# Fitting a nanobody to the pocket and rim of a peptidylprolyl isomerase

The target, a peptidylprolyl isomerase from Sarcopterygii, poses a mixed chemical problem. Its site is a hollow of aromatic and aliphatic side chains, bordered by acids, bases and exposed backbone. A binder has to displace water from both kinds of surface, and any polar group it buries risks losing a hydrogen-bond partner.

Target sequence: MGVEVETISPGDGRTFPKKGQTCVVHYTGMLQNGKKFDSSRDRNKPFRFKTGRQEVIKGFEEGTAQMSLGQRAKLTCTPDVAYGATGHPGVIPPNATLIFDVELLRLE

Starting nanobody sequence: QLQLVESGGGLVQAGGSMRLSCAASGSITGYVMGWHRQAPGKQRELVAAIYRDAIYYDDSVKGRFTISRDNTKNTVYLQMNSLKVEDTAVYYCARSILLRPRERYWGQGTQVTVSS

The two are predicted to dock like this:
């Protein structure tokens, strides 16, 4: 049913991403069994994406849009806002719910 | 600009072995690395992929091919054993970030030809 956002660490509670802004985040993506499939921290490089451009999977974009600056949150993305029934061969199985630990570092 | 350069292809007899290498001009640490192939008249298809210790193989190559990586050399390998004529294709290396599916870098490819 989409993305659920659970706060790990609060942000400022007032500065939220606007369409067209660049979000700068660190994230770790995991399957429900805890297996990591993607992480900006493994690259030692914050990940950047522009909101409203469908650059990233839908659940990640929608979940991050609910986060305020400085917030760290757990995003739980059901398959319909992730990779669906197809998955992503080699990494994401079919019908996988994905969990992201996301920290919103900056808005530009 | 990131460059991926495949090497190690050529002509090999059916039943034989070949090792492909993919050298990256930048870091591969923390990225999904993959080998794809395109046979004449066919669509490019994923053969094998690796992220950290997670490894995927297409059913057609399971047990015969082995993907590996050396992050310190920014290099990915594909060991191909028990080769079949059906494995004849151009083999491409790719680097990707799963979260941004449209951002994928490709090499120029290396030809593998398996003769009977």
């Amino acid at each position: 049913m989409g993305v659920e956002v659970e706060t790990i660490s609060p942000g400022d509670g007032r500065t939220f991403p606007k369409k067209g802004q660049t979000c700068v985040v660190h994230y770790t993506g995991m399957l429900q069994n805890g297996k990591k499939f993607d992480s900006s921290r493994d690259r030692n490089k914050p990940f950047r994406f522009k909101t409203g451009r469908q650059e990233v999977i839908k659940g990640f974009e929608e979940g991050t849009a609910q986060m305020s600056l400085g917030q760290r949150a757990k995003l739980t993305c059901t398959p319909d806002v992730a990779y669906g029934a197809t998955g992503h061969p080699g990494v994401i199985p079919p019908n996988a719910t994905l969990i992201f630990d996301v920290e919103l570092l900056r808005l530009e | 600009q990131l460059q991926l350069v495949e090497s190690g292809g050529g002509l090999v007899q059916a039943g034989g072995s070949m090792r492909l290498s993919c050298a990256a001009s930048g870091s591969i640490t923390g990225y999904v690395m993959g080998w794809h192939r395109q046979a004449p008249g066919k669509q490019r298809e994923l053969v094998a992929a690796i992220y950290r210790d997670a490894i995927y193989y297409d059913d057609s190559v399971k047990g015969r091919f082995t993907i590996s990586r050396d992050n310190t050399k920014n290099t990915v390998y594909l060991q191909m054993n028990s080769l079949k004529v059906e494995d004849t294709a151009v083999y491409y290396c790719a680097r990707s970030i799963l979260l941004r599916p449209r951002e994928r870098y490709w090499g120029q490819g290396t030809q593998v030809t398996v003769s009977s």

All the complexes here are computed models, and the binding outcomes are predictions drawn from them, not measurements. Numbering runs sequentially along each chain and follows no antibody scheme. Each design is made from, and compared with, the best one so far, called the reference.

## The central pocket

Let's talk about L99D, in the binder's CDR3 loop: it is predicted to hurt binding severely. L99 sits among target Y27, F47, V56, I57, F60 and F100, while its backbone hydrogen-bonds to target D38 and I57. With aspartate there, the model cannot place the binder reliably, so there are no new contacts to read. The likely cause is the cost of stripping water from a carboxylate in an oily cavity. L99 stays.

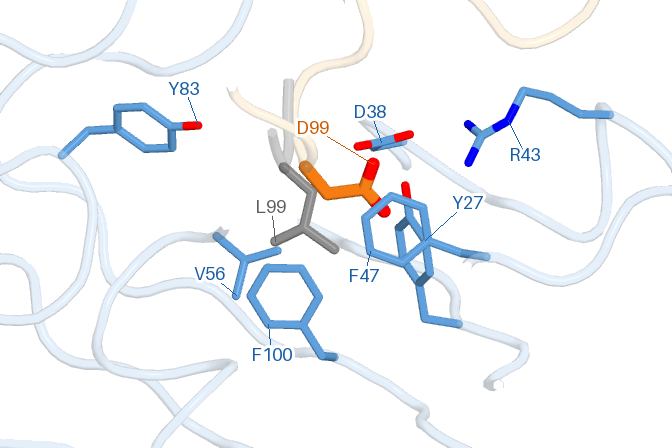
L99D laid onto the earlier pose, with the old side chain gray, the new one orange, and target residues including Y27, F47, V56 and F100 blue. Dashes in these pictures mark polar contacts in a single prediction; only those that persist from model to model count as bonds in the text.

## CDR2 and the pocket's rim

For A54W, in CDR2, the predicted binding outlook is neutral. A54 only grazes target K35, whereas tryptophan lies against the target loop from H88 to V91 and hydrogen-bonds to the backbone of P89. Meanwhile binder Y51 gains a bond to the backbone of target F37 but loses contacts with D38, S39 and D42. The gains and losses may cancel, and A54 stays.

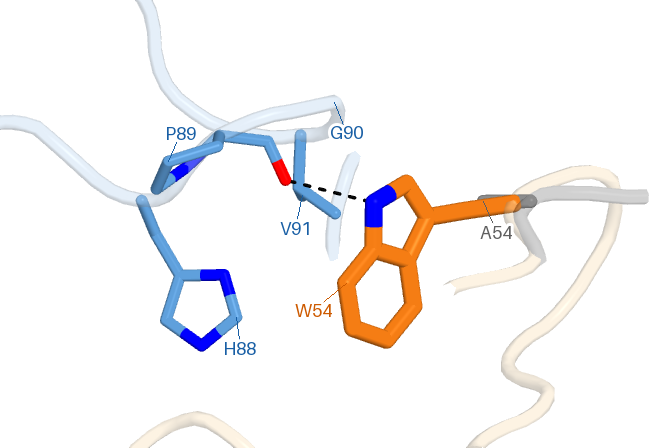
A54W beside target H88, P89, G90 and V91, with the old binder laid onto the new pose.

The edit L98Y, next to the pocket leucine, has a favorable computed effect on binding. Both side chains rest against target F37, H88, V91 and I92, and the backbone keeps its bond to target Y83. Y98 adds a backbone bond to target D38, binder Y51 bonds to the D38 backbone, and binder P101 meets Y83, although binder I97, L99 and R102 each give up a contact. An aromatic ring plausibly suits this partly aromatic ledge, but the gain could also come from the loop resettling. This design becomes the reference.

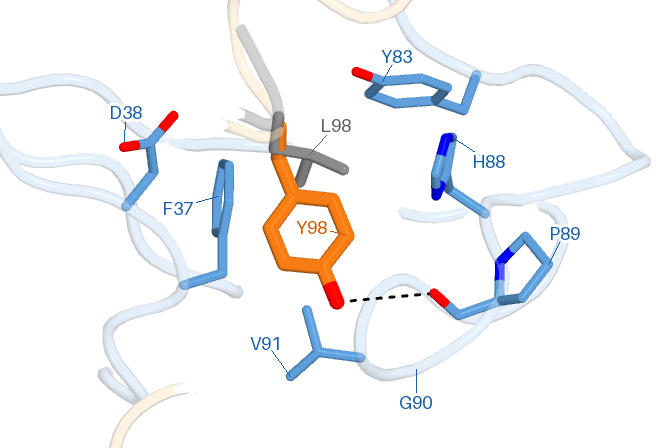
L98Y among target F37, D38, Y83, H88 and V91.

In the model, Y56H leaves the binder no more or less sticky. Either ring at this CDR2 position covers target P89 and G90. Histidine adds a hydrogen bond to the G90 backbone, while binder P101 parts from target Y83. A surface hydrogen bond often just replaces one to water, which may be why little changes. Y56 stays.

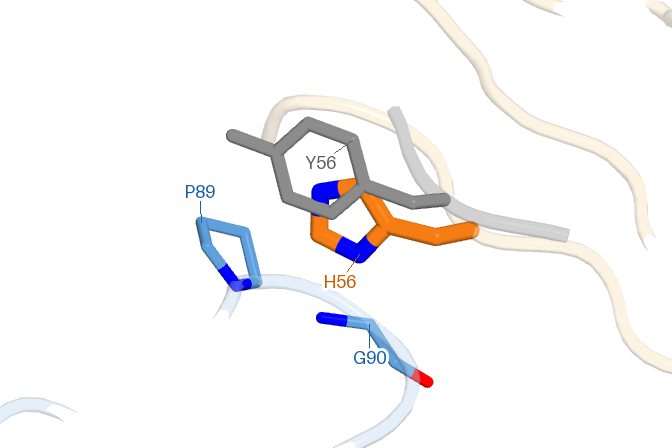
Y56H next to target P89 and G90.

Let's take Y51H, R52Y and P101L together: they are predicted to help binding. In CDR2, H51 trades tyrosine's contacts with target F37 and D38 for a bond to the F37 backbone. R52 has a salt bridge to target D42 but also lies close to the positive K36. Uncharged Y52 spreads over target K36, F37, D38 and D42, and hydrogen-bonds to D42 and the S39 backbone.

In CDR3, L101 rests on target E55, V56 and I57 and pairs backbone to backbone with E55; unlike proline, leucine has an amide hydrogen to donate. Among other shifts, binder D53 gains a salt bridge to target K35, and binder Y98 and L99 lose their backbone bonds to D38. Less repulsion and more nonpolar contact are both plausible causes, but no single edit can take the credit. All three enter the reference.

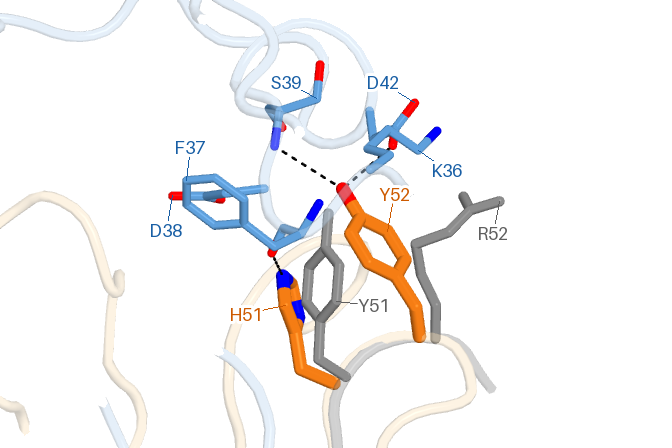
R52Y and Y51H against target K36, F37, D38, S39 and D42.

With Y52R, S96K and Y98P, the modelled outlook is neutral. R52 recovers the salt bridge to target D42, along with its like-charged neighbor K36. K96 reaches target H88, where serine has no lasting contact. P98 touches target D38 and V91 in place of H88 and V91, and keeps the backbone bond to Y83. A neutral total can hide opposing effects, so these edits need not each be harmless. None is kept.

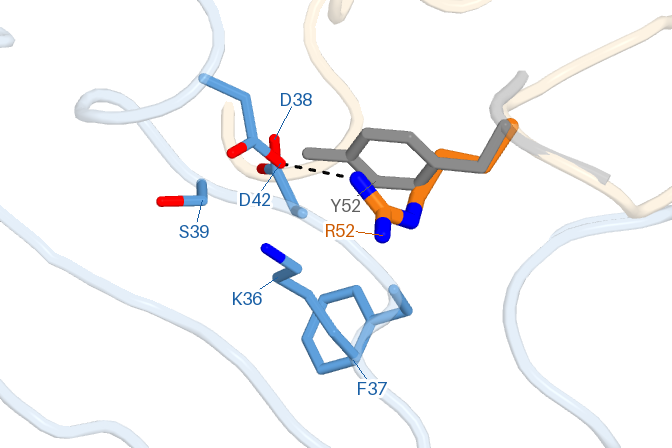
Y52R beside target K36, F37, D38 and D42.

For Y98V, the computed effect on binding is favorable. In the reference, Y98 leans on target H88 and V91. Valine nestles against F37, D38, Y83 and H88, still bonding to Y83 through its backbone. Binder L99 regains its backbone bond to target D38, R102 regains its bond to target Q54, and H51 meets target V91. The compact, branched side chain may let the loop seat more closely, though size alone is no explanation, since tyrosine outranks leucine in the earlier setting. V98 joins the reference.

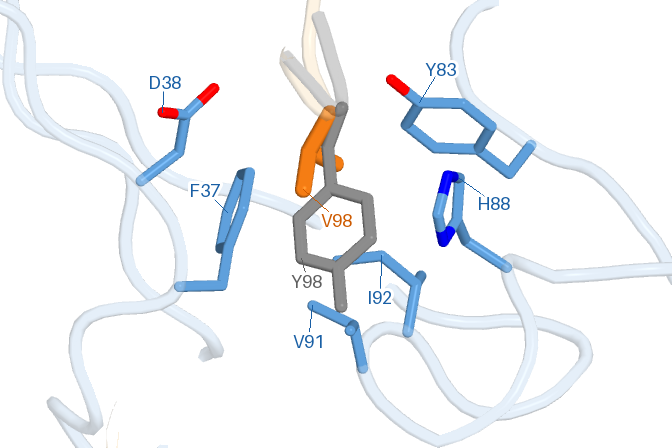
Y98V among target F37, D38, Y83, H88 and V91.

Together, Y52R, D53G and V98L make the binder less sticky in the model. R52 again sits by target K36 and pairs with D42, but lacks tyrosine's contacts with D38 and S39. G53 gives up the salt bridge to target K35. L98 reaches target I92 but no longer packs against Y83, and binder L99 loses its backbone bond to D38. Any of these could contribute, and the reference stands.

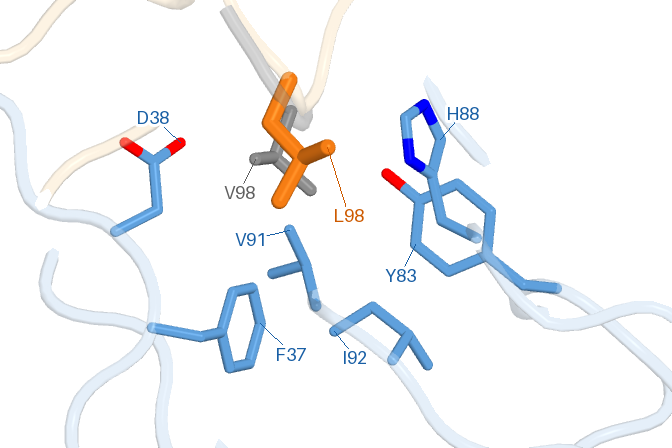
V98L with target F37, D38, Y83, H88 and I92.

Let's consider V98E, which is predicted to hurt binding. Glutamate keeps contact with target F37, D38 and H88, reaches V91 and even hydrogen-bonds to H88. However, its side chain does not lie against Y83, and binder H51 loses V91. A partly buried negative charge near target D38 probably costs more than the new bond returns. V98 stays.

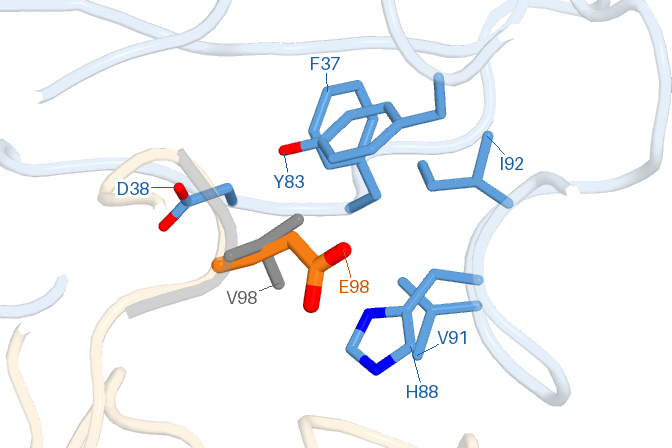
V98E with target F37, D38, Y83, H88 and V91.

## The outer edges and their neighboring loops

The predicted outlook for R100M, in CDR3, is neutral. R100 lies on target F47, hydrogen-bonds to the R48 backbone and forms a salt bridge with E55. Methionine keeps only the F47 contact. This suggests that arginine's polar interactions roughly repay the water they displace and add little more. R100 stays.

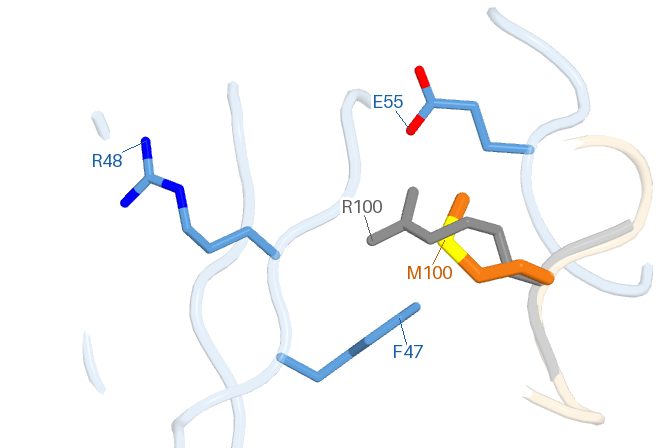
R100M near target F47, R48 and E55.

The edit R102K has a neutral computed effect. Arginine hydrogen-bonds to the backbone of target Q54, while the shorter lysine keeps the charge and merely brushes that residue. The bond appears to be worth little, and the reference is unchanged.

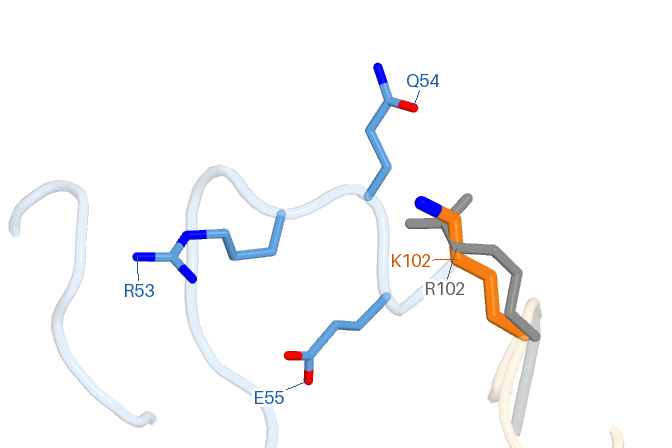
R102K near target R53, Q54 and E55.

In the model, H51Y, V98L and E103P render the binder far less sticky. Y51 keeps histidine's contacts with the target F37 backbone and V91, adding packing on F37 and a bond to D38, but neighboring binder Y52 loses its packing against K36, F37 and D38. L98 again exchanges side-chain contact with target Y83 for I92.

Binder position 103 has no lasting target contact as either glutamate or proline. Proline might distort CDR3, or the larger Y51 might crowd Y52, but the contacts alone do not account for so large a drop. All three edits are dropped.

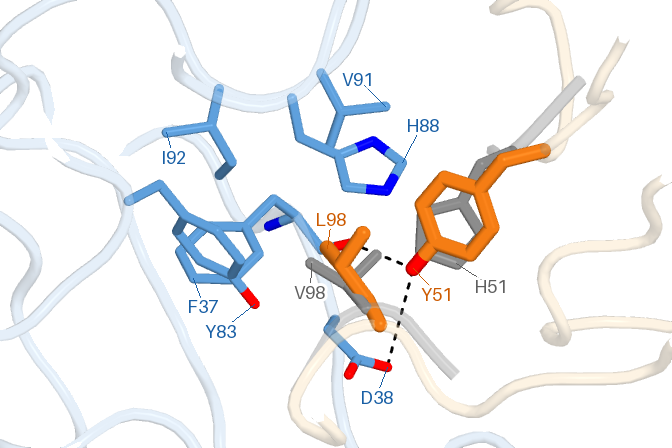
V98L and H51Y with target F37, D38, Y83, V91 and I92.

Let's turn to Y31E, in CDR1: it is predicted to hurt binding. Both residues lie against target R43, yet glutamate forms no salt bridge with it, and binder Y52 loses contact with target D38. A flat aromatic face may suit this arginine better than a carboxylate that fails to pair with it. Y31 stays.

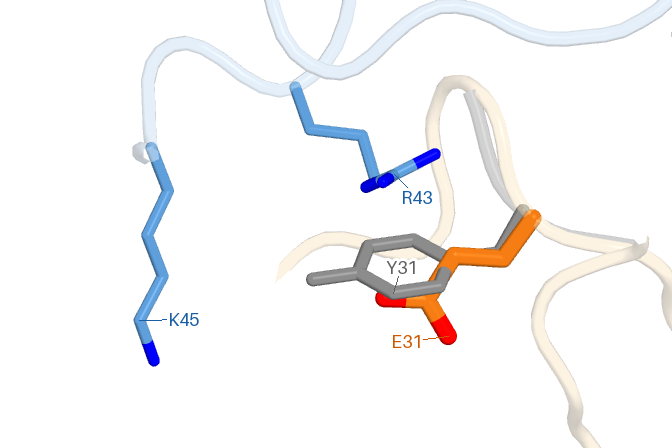
Y31E beside target R43 and K45.

For R102N, the modelled outlook is neutral. Asparagine loses the bond to the target Q54 backbone and only skims R53, Q54 and E55. Taken with the lysine result, this suggests that neither the bond nor the positive charge matters much here. R102 stays.

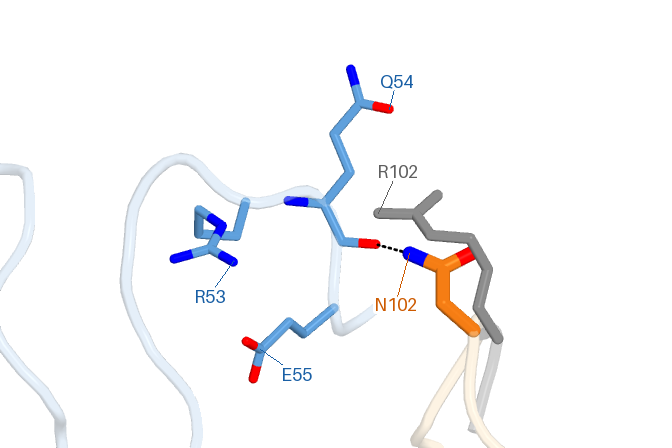
R102N near target R53, Q54 and E55.

The computed effect of A54S, in CDR2, is neutral. Alanine grazes target G90 in this reference, and serine lightly touches both K35 and G90. Binder D53 loses its salt bridge to K35 with no evident penalty, so that ion pair is probably dispensable. A54 stays.

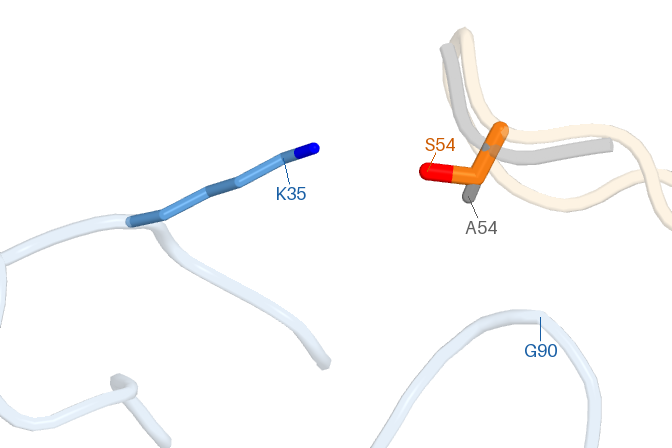
A54S with target K35 and G90.

Combined, the CDR3 edits V98M, L101K and R102W make the binder less sticky by prediction. M98 extends to target V91 and I92 but stops packing against D38 and Y83, and binder H51 loses V91. K101 keeps the backbone pairing with target E55 but loses I57 and brings a charge toward a nonpolar patch. W102 lies on E55 in place of the bond to Q54. A poorer fit on either side of L99 is a reasonable inference, although the edits cannot be separated. The reference stands.

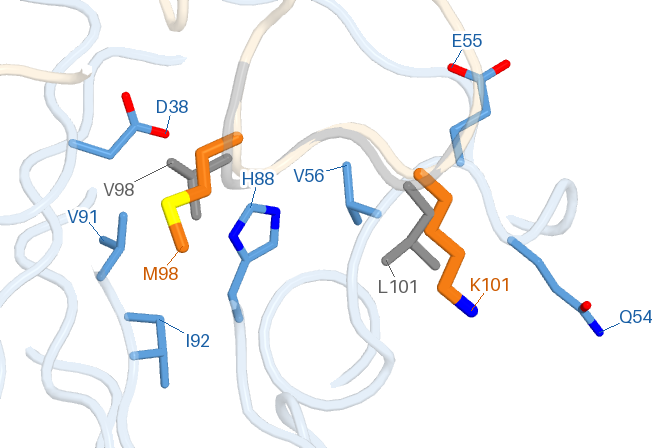
V98M and L101K with target D38, E55, V56, H88, V91 and I92.

## The whole interface

The best design overall is the one produced by Y98V, which differs from the start by Y51H, R52Y, L98V and P101L. It is predicted to bind far better than the start, and its interface is modelled with confidence.

Final nanobody sequence: QLQLVESGGGLVQAGGSMRLSCAASGSITGYVMGWHRQAPGKQRELVAAIHYDAIYYDDSVKGRFTISRDNTKNTVYLQMNSLKVEDTAVYYCARSIVLRLRERYWGQGTQVTVSS

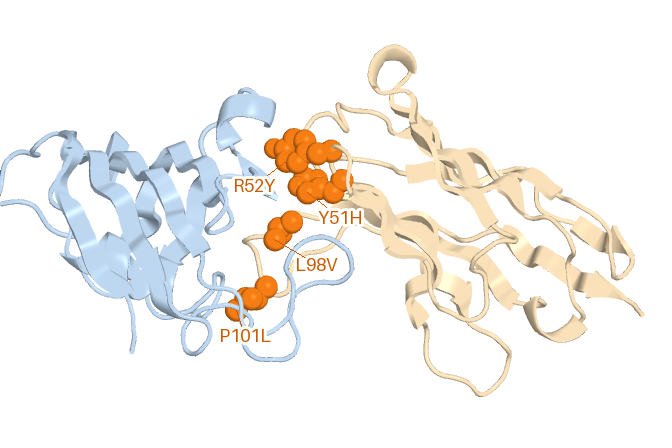
The final complex, with the target pale blue, the binder pale orange and the side chains that differ from the start as orange spheres.

The predictions favor a nonpolar CDR3 core. Binder L99 fills the aromatic pocket, compact V98 fits against target F37, D38, Y83 and H88, and L101 covers target V56 and I57, with backbone hydrogen bonds supplying the polar partners. On the rim they favor aromatic residues: binder Y31 against target R43, and binder H51 and Y52 along the target stretch from K36 to D42. Support for H51, Y52 and L101 comes only from combined edits.

Binder positions 54, 56, 100 and 102 tolerate the substitutions tried, and extra contacts there bring no predicted gain. The models argue against acidic side chains at binder positions 31 and 98, and call for caution with the combinations that put leucine or methionine at 98, lysine at 101 or proline at 103. Above all, they favor keeping a carboxylate out of the pocket that L99 occupies.